# Side-chain swaps in a minibinder against a DUF971 protein

Target, a DUF971 domain-containing protein from Gammaproteobacteria: MQPPRKLQNSRTTGQLVIQWAAGIEHKIAYRQLRSACRCASCRADQTRGKISLIPDDLYVVKINNLGQGLQLVFSDGHERGIFPWQYLHDIGEQCVGQ

Starting design, a 90-residue minibinder: GPPPPKPGEILVIDDNGPEIVRPIPLSPAQRRFLRAFNRYLQALKNELRGLDEIVDEMEEIGKYPLGPMRPTHDEALAELRRLRRKKRQQ

A model of the two together, with the target as the first chain:
Amino acid sequence: MQPPRKLQNSRTTGQLVIQWAAGIEHKIAYRQLRSACRCASCRADQTRGKISLIPDDLYVVKINNLGQGLQLVFSDGHERGIFPWQYLHDIGEQCVGQ
Amino acid sequence: GPPPPKPGEILVIDDNGPEIVRPIPLSPAQRRFLRAFNRYLQALKNELRGLDEIVDEMEEIGKYPLGPMRPTHDEALAELRRLRRKKRQQ
């Protein structure tokens, strides 16, 4: 899947705005991105039934371009979140119905 | 405005203004993780599409008289719908 053309990442909006090709745009809340993290520690926490508290004011501190996806560093210190382009697009499609 | 990003680059606009973010090298472990993750996402989509098609076909068949097959049909359809709901929650 092709990378997005533009990202808007502002602390005060509560959301990451992703502009894809063909004029498709997604607005994804930071909390949704954090809840969607599939790294090994997040998957282990889910298996153990741990209830994760996600701050209301969560935001993305840093965005690393991995070529095939993004690494998102969240303001709660979680830095192992890797999001392939297709996954980000899938999450964004789920939000359009909101 | 800023010039358009080159292939592979992404324009990121944050509170400090626009920045062109270039791809960084992946470790072998990151590359393997991304490949496996993408394969999983594709397999899930294919399975859901297949389940949707089977449920649609079973619903269409159920519009006709089934005689003694009605209870078996209804039970099978119920199980397929349950499996579809479970997969949609992954």

The binder's first strand pairs with the target strand running from Arg5 to Asn9, while binder Ile10 rests against target Pro4, Lys6, Leu7, Asn65 and Trp85. The binder's second strand and the loop after it pass over target Asn65 and Leu66. Its first helix lays Phe33, Leu34, Phe37 and Leu41 across a patch formed by target Arg38, Ile82, Pro84, Gln86 and Tyr87.

Every binding verdict here rests on evaluating the interface of a predicted structure, so structures and outcomes alike are computed rather than measured. Each candidate carries one swap in the binder and is compared with the working design, the best so far.

## The binder's strands and their surroundings

The predicted interaction between the target and the V21S variant is essentially unaffected. Binder Val21, in the second strand, hydrogen-bonds to target Asn65 through the backbone and also leans against it. Serine keeps the bond but gives up the side-chain contact, and binder Ile10 loses touch with Asn65 too. That packing seems dispensable here, and the starting sequence remains the working design.

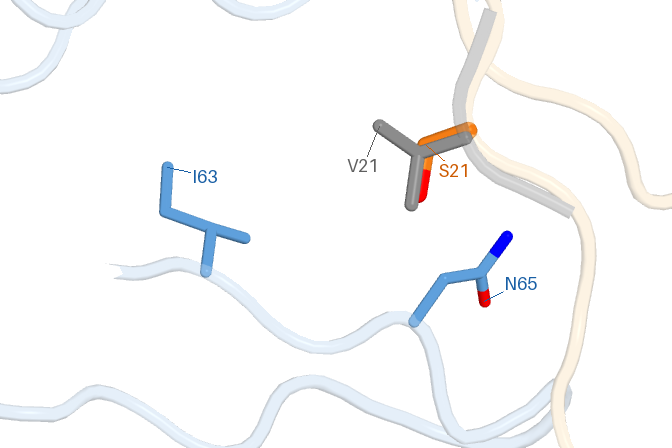
V21S beside target Ile63 and Asn65, with the old side chain in gray, the new one in orange and target residues in blue. Here and below, any dashes link polar atoms that lie close in one sampled model; a bond that most other predictions lack is treated as absent in the text.

With E9T, predicted affinity holds. Binder Glu9, in the loop before the first strand, only grazes target Pro4 and Asn65, as does threonine. Binder Leu34 picks up a contact with target Leu66, to no evident benefit, and the swap is not kept.

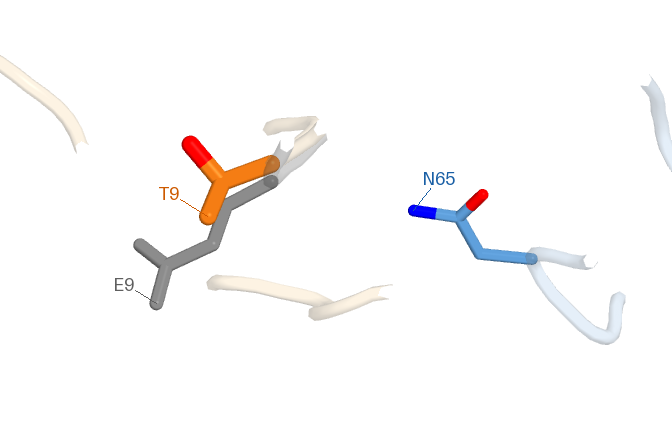
E9T near target Asn65.

The binder with I13E is predicted to be comparable to the working design. Binder Ile13 lies against target Lys6 and forms backbone hydrogen bonds with target Leu7 and Asn9. Glutamate preserves all this and adds a salt bridge to Lys6, while binder Leu34 again reaches target Leu66. The charge pair may gain little because water competes for both partners. Isoleucine stays.

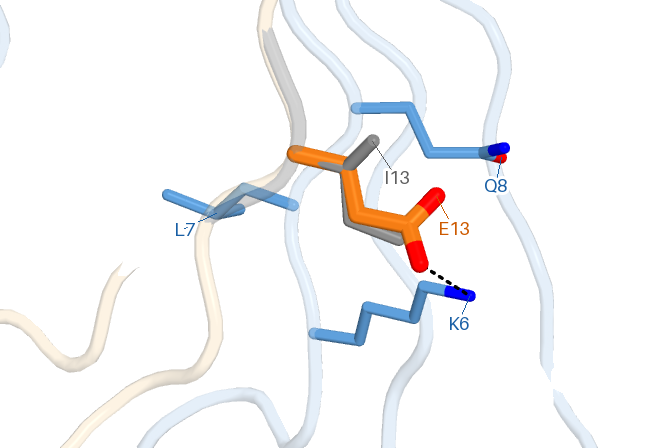
I13E with target Lys6, Leu7 and Gln8.

The modelled interaction between the target and the I13M variant is likewise unchanged. Methionine keeps the backbone bonds and the contact with target Lys6, and extends to target Gln8. The extra reach earns it no place in the working design.

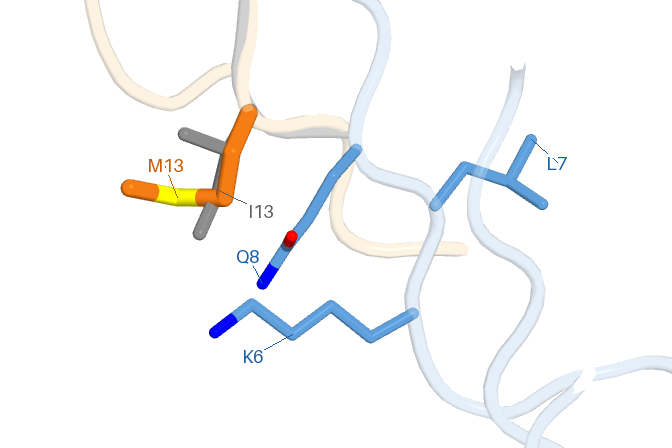
I13M with target Lys6, Leu7 and Gln8.

## The first helix and the paired strand

After K45R, computed affinity stays about level. Binder Lys45, in the first helix, has no persistent partner on the target, whereas arginine settles against target Gln86. Binder Ile24 also gains a contact with target Asn64, and binder Gln30 with target Ile82. These additions appear to contribute little, and lysine is retained.

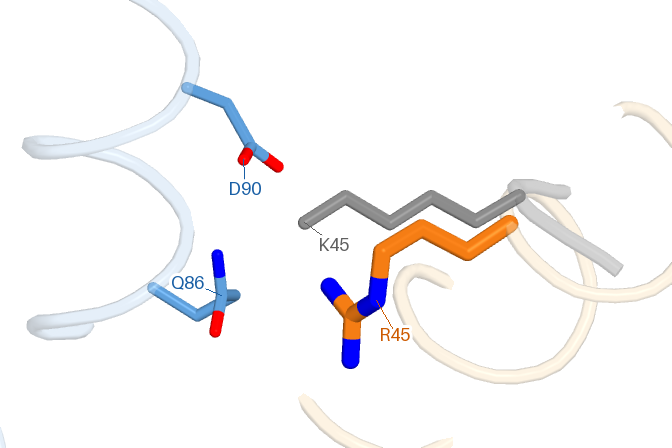
K45R with target Gln86 and Asp90.

The binder with I13L is an expected match for the working design and does not replace it. Like methionine, leucine touches target Lys6 and Gln8 over an intact strand pairing. Branched, unbranched and charged side chains all perform alike at binder position 13, which suggests that its backbone does the important work.

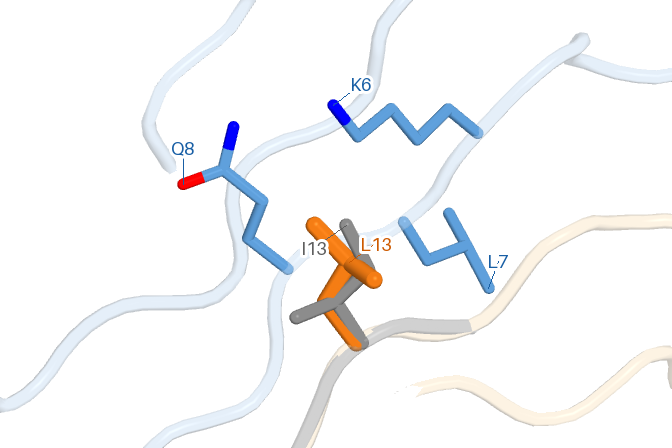
I13L with target Lys6, Leu7 and Gln8.

## The loop over target Leu66

The predicted interaction between the target and the P23E variant neither benefits nor suffers. Binder Pro23 sits against target Asn65, and glutamate shifts that contact to target Leu66 and Gly67. The loop apparently does not depend on proline's rigidity, but the swap offers no advantage and is set aside.

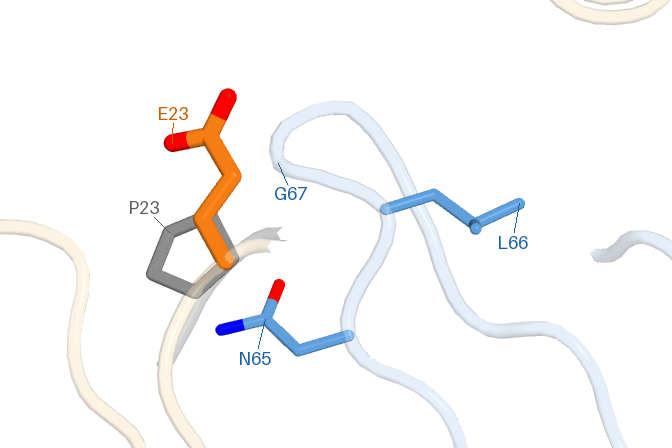
P23E with target Asn65, Leu66 and Gly67.

As a result of L26Y, predicted affinity falls sharply. Binder Leu26 makes a leucine-to-leucine hydrophobic contact with target Leu66. With tyrosine, the complex has no reliable modelled arrangement, so the new contacts cannot be read. A larger, rigid ring with a polar tip may simply not fit here. Leucine stays.

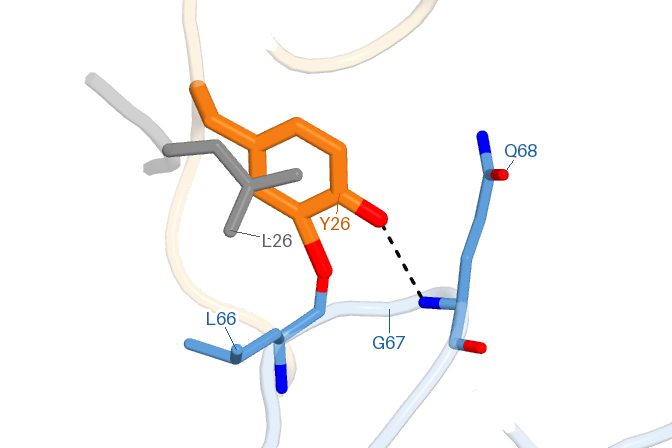
L26Y with target Leu66, Gly67 and Gln68.

## The binder's helices

The binder with Y40Q is predicted to be weaker than the working design and is dropped. Binder Tyr40, in the first helix, only brushes target Arg38, and glutamine makes no lasting contact at all. So small a change in contacts does not readily explain the loss. The aromatic ring might instead support the binder's own fold.

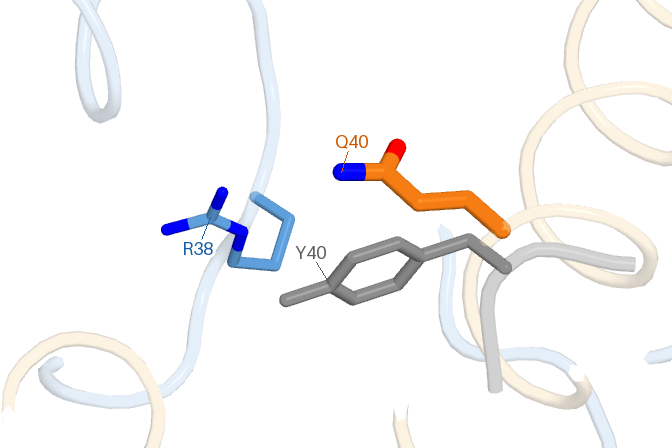
Y40Q near target Arg38.

The modelled interaction between the target and the E75D variant benefits. Binder Glu75, in the third helix, has no regular target contact. Aspartate, shorter by a methylene, nestles against target Ala40, hydrogen-bonds to its backbone and forms a salt bridge with target Arg80. The charge is the same, so the gain plausibly comes from where the carboxylate is held.

The first helix shifts as well. Binder Phe33 leaves target Ile82, binder Leu34 trades target Ile82 and Pro84 for Leu66 and Gln68, and binder Arg31 gains a backbone hydrogen bond to Gln68. This rearrangement may share in the improvement. E75D becomes the working design.

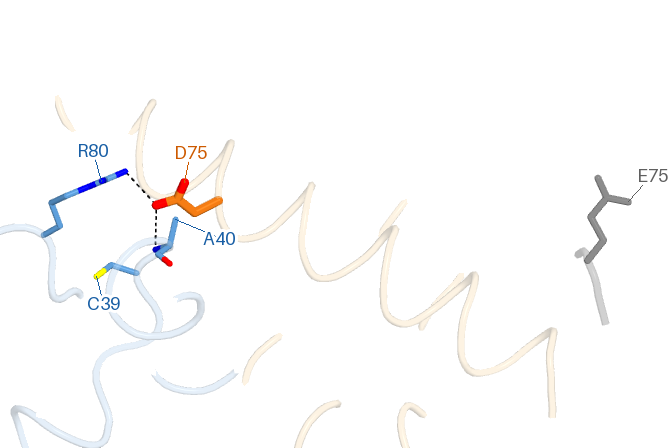
E75D with target Cys39, Ala40 and Arg80, the old binder laid onto the new pose.

With L34K, expected affinity drops steeply. Binder Leu34 now rests on target Leu66 and Gln68. Lysine still touches both and even hydrogen-bonds to the Leu66 backbone. However, hydrogen bonds disappear between binder Arg31 and target Gln68, binder Gln42 and target Asp90, and binder Asp75 and target Ala40. A charge in this hydrophobic contact probably unsettles the helices, and leucine is kept.

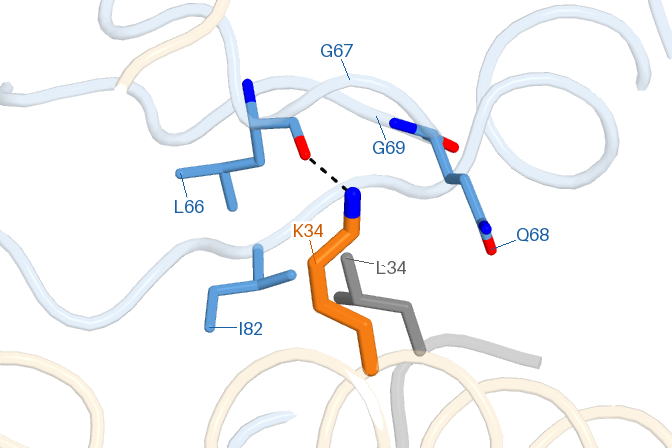
L34K with target Leu66, Gly67, Gln68, Gly69 and Ile82.

## Strand backbones and the helix face

The binder with I13P is a weaker predicted hit than the working design. Proline touches target Lys6 and Gln8, as methionine and leucine do, but the backbone bonds to target Leu7 and Asn9 are gone. Proline has no amide hydrogen to donate and fits poorly in a paired strand. This supports the view that position 13 matters for its backbone, and isoleucine remains.

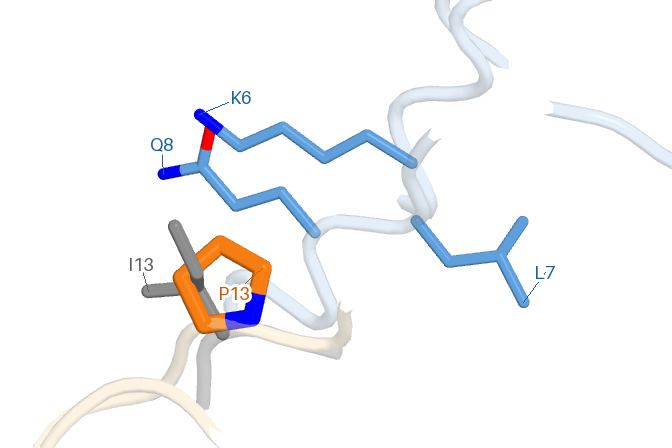
I13P with target Lys6, Leu7 and Gln8.

The computed interaction between the target and the L41Q variant suffers badly. In the working design, binder Leu41 fits among target Arg38, Pro84 and Tyr87, while glutamine holds on only to Tyr87. Binder Asp75 also loses its salt bridge to target Arg80, and binder Glu79 its contact with target Arg43. A polar amide is likely a poor partner for the proline and tyrosine rings, and the disturbance reaches the third helix. The swap is discarded.

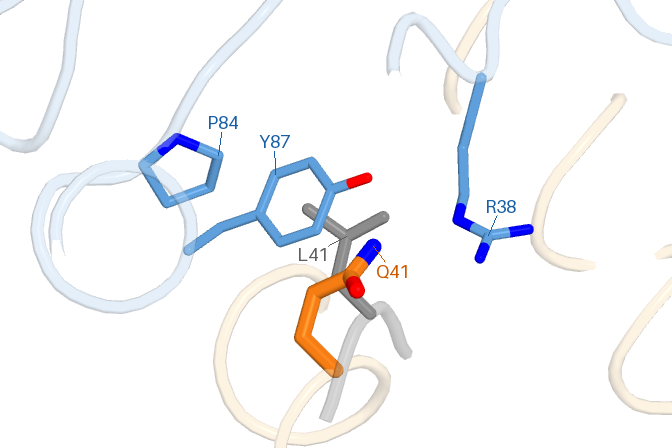
L41Q with target Arg38, Pro84 and Tyr87.

As a result of V21A, predicted affinity decreases, so valine stays. Alanine preserves the backbone bond to target Asn65, and the losses lie elsewhere: binder Arg31 parts from target Gln68, binder Leu41 from target Arg38, and binder Gln42 from target Asp90. The local contacts do not explain this. Serine is tolerated at the same position, though in the design without Asp75, so smaller size alone is not an established cause.

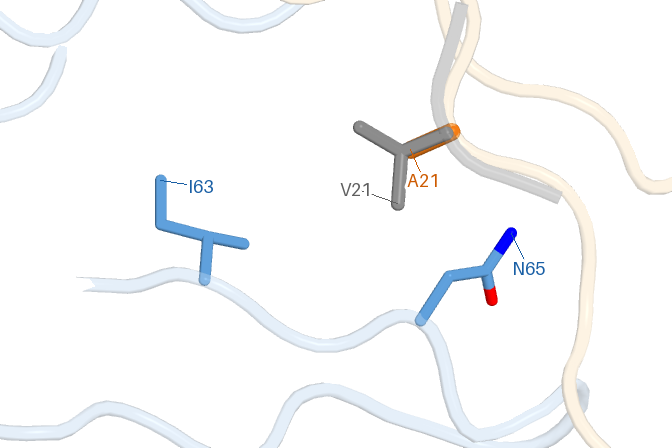
V21A beside target Ile63 and Asn65.

The binder with Q42M is predicted to be stronger than the working design. Binder Gln42 hydrogen-bonds to target Asp90, and methionine gives up that bond to lie against target Gln86 and Tyr87. It probably extends the hydrophobic contact made by neighbouring binder Leu41, which may be worth more than a polar bond that water can replace. Q42M joins E75D in the working design.

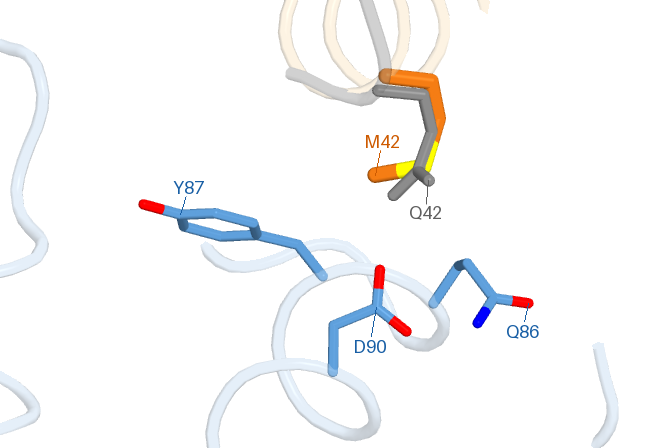
Q42M with target Gln86, Tyr87 and Asp90.

## The edges of the interface

The predicted interaction between the target and the E9Q variant is much the same. Glutamine skims target Pro4 and Asn65 just as glutamate and threonine do. The charge at binder position 9 seems unimportant, and the swap is not adopted.

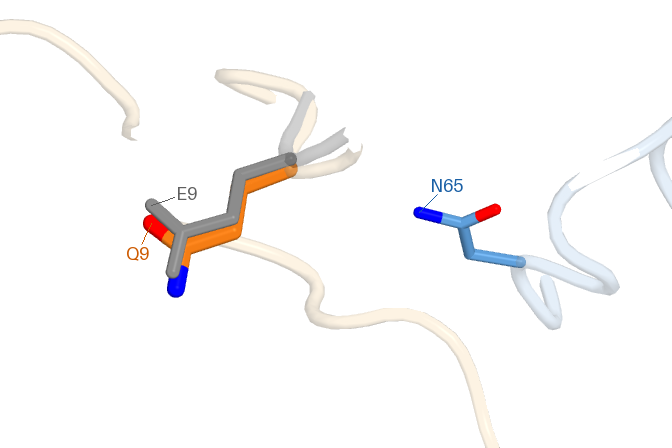
E9Q near target Asn65.

After D15A, modelled affinity holds. Binder Asp15, just past the first strand, touches and hydrogen-bonds to target Ser10. Alanine loses these contacts, and binder Asp14 lets go of target Asn9. This polar fringe appears to add little, and the working design is unchanged.

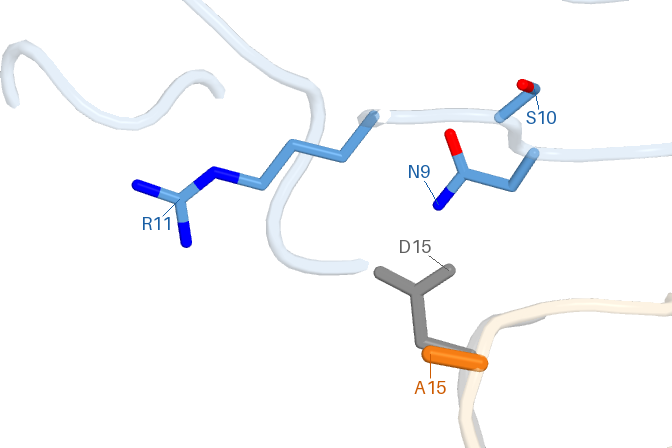
D15A with target Asn9, Ser10 and Arg11.

The binder with Y40K is predicted to be far weaker than the working design and is not carried forward. Binder Tyr40 makes only glancing contact with target Arg38 and Arg43, and lysine finds no stable partner. Along the first helix, binder Arg31 loses target Gln68, binder Phe37 loses target Ile82, and binder Asn38 loses target Pro84. New contacts from binder Val21 to target Asn65 and binder Leu41 to target Gln86 do not compensate.

Since neutral glutamine also does worse, losing the ring may be the shared problem. Repulsion from the target's arginines could add to it for lysine, although the contacts establish neither explanation.

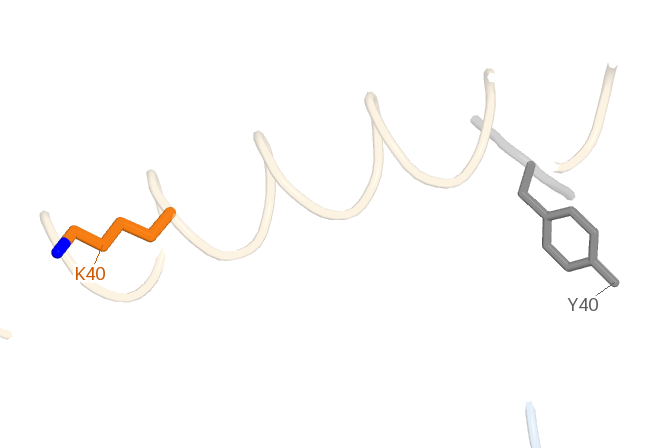
Y40K, with the old binder laid onto the new pose and no target residue close enough to be drawn.

## What the target wants

The best design overall is E75D/Q42M, predicted to bind far better than the start, with a confidently modelled interface.

Its sequence: GPPPPKPGEILVIDDNGPEIVRPIPLSPAQRRFLRAFNRYLMALKNELRGLDEIVDEMEEIGKYPLGPMRPTHDDALAELRRLRRKKRQQ

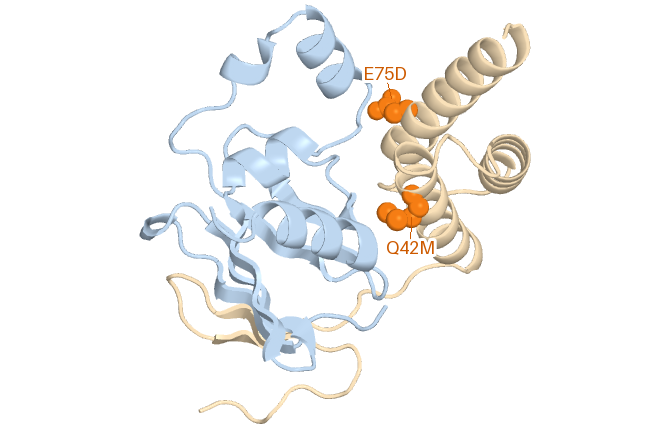
The whole final complex, with the target in pale blue, the binder in pale orange and the side chains that differ from the start as orange spheres.

The predictions favor an intact backbone pairing between binder Leu11 and Ile13 and target Arg5, Leu7 and Asn9. Position 13 accepts varied side chains, but proline is best avoided. The tested swaps at binder positions 9, 15, 23 and 45 make little predicted difference, even when they add contacts.

Hydrophobic side chains appear to carry much of the interface: binder Leu26 and Leu34 on target Leu66, binder Leu41 against target Pro84 and Tyr87, and binder Met42 on target Gln86 and Tyr87. The models disfavor tyrosine at 26, lysine at 34 and glutamine at 41. They also prefer binder Tyr40 to glutamine or lysine, and binder Val21 to alanine, for reasons the direct contacts leave unclear.

On the third helix, the predictions favor a short acidic side chain at binder position 75, placed to meet both the target's Ala40 backbone and Arg80. In the final model, salt bridges from binder Glu79 to target Arg43 and from binder Lys45 to target Asp90 complete the polar contacts around the hydrophobic patch.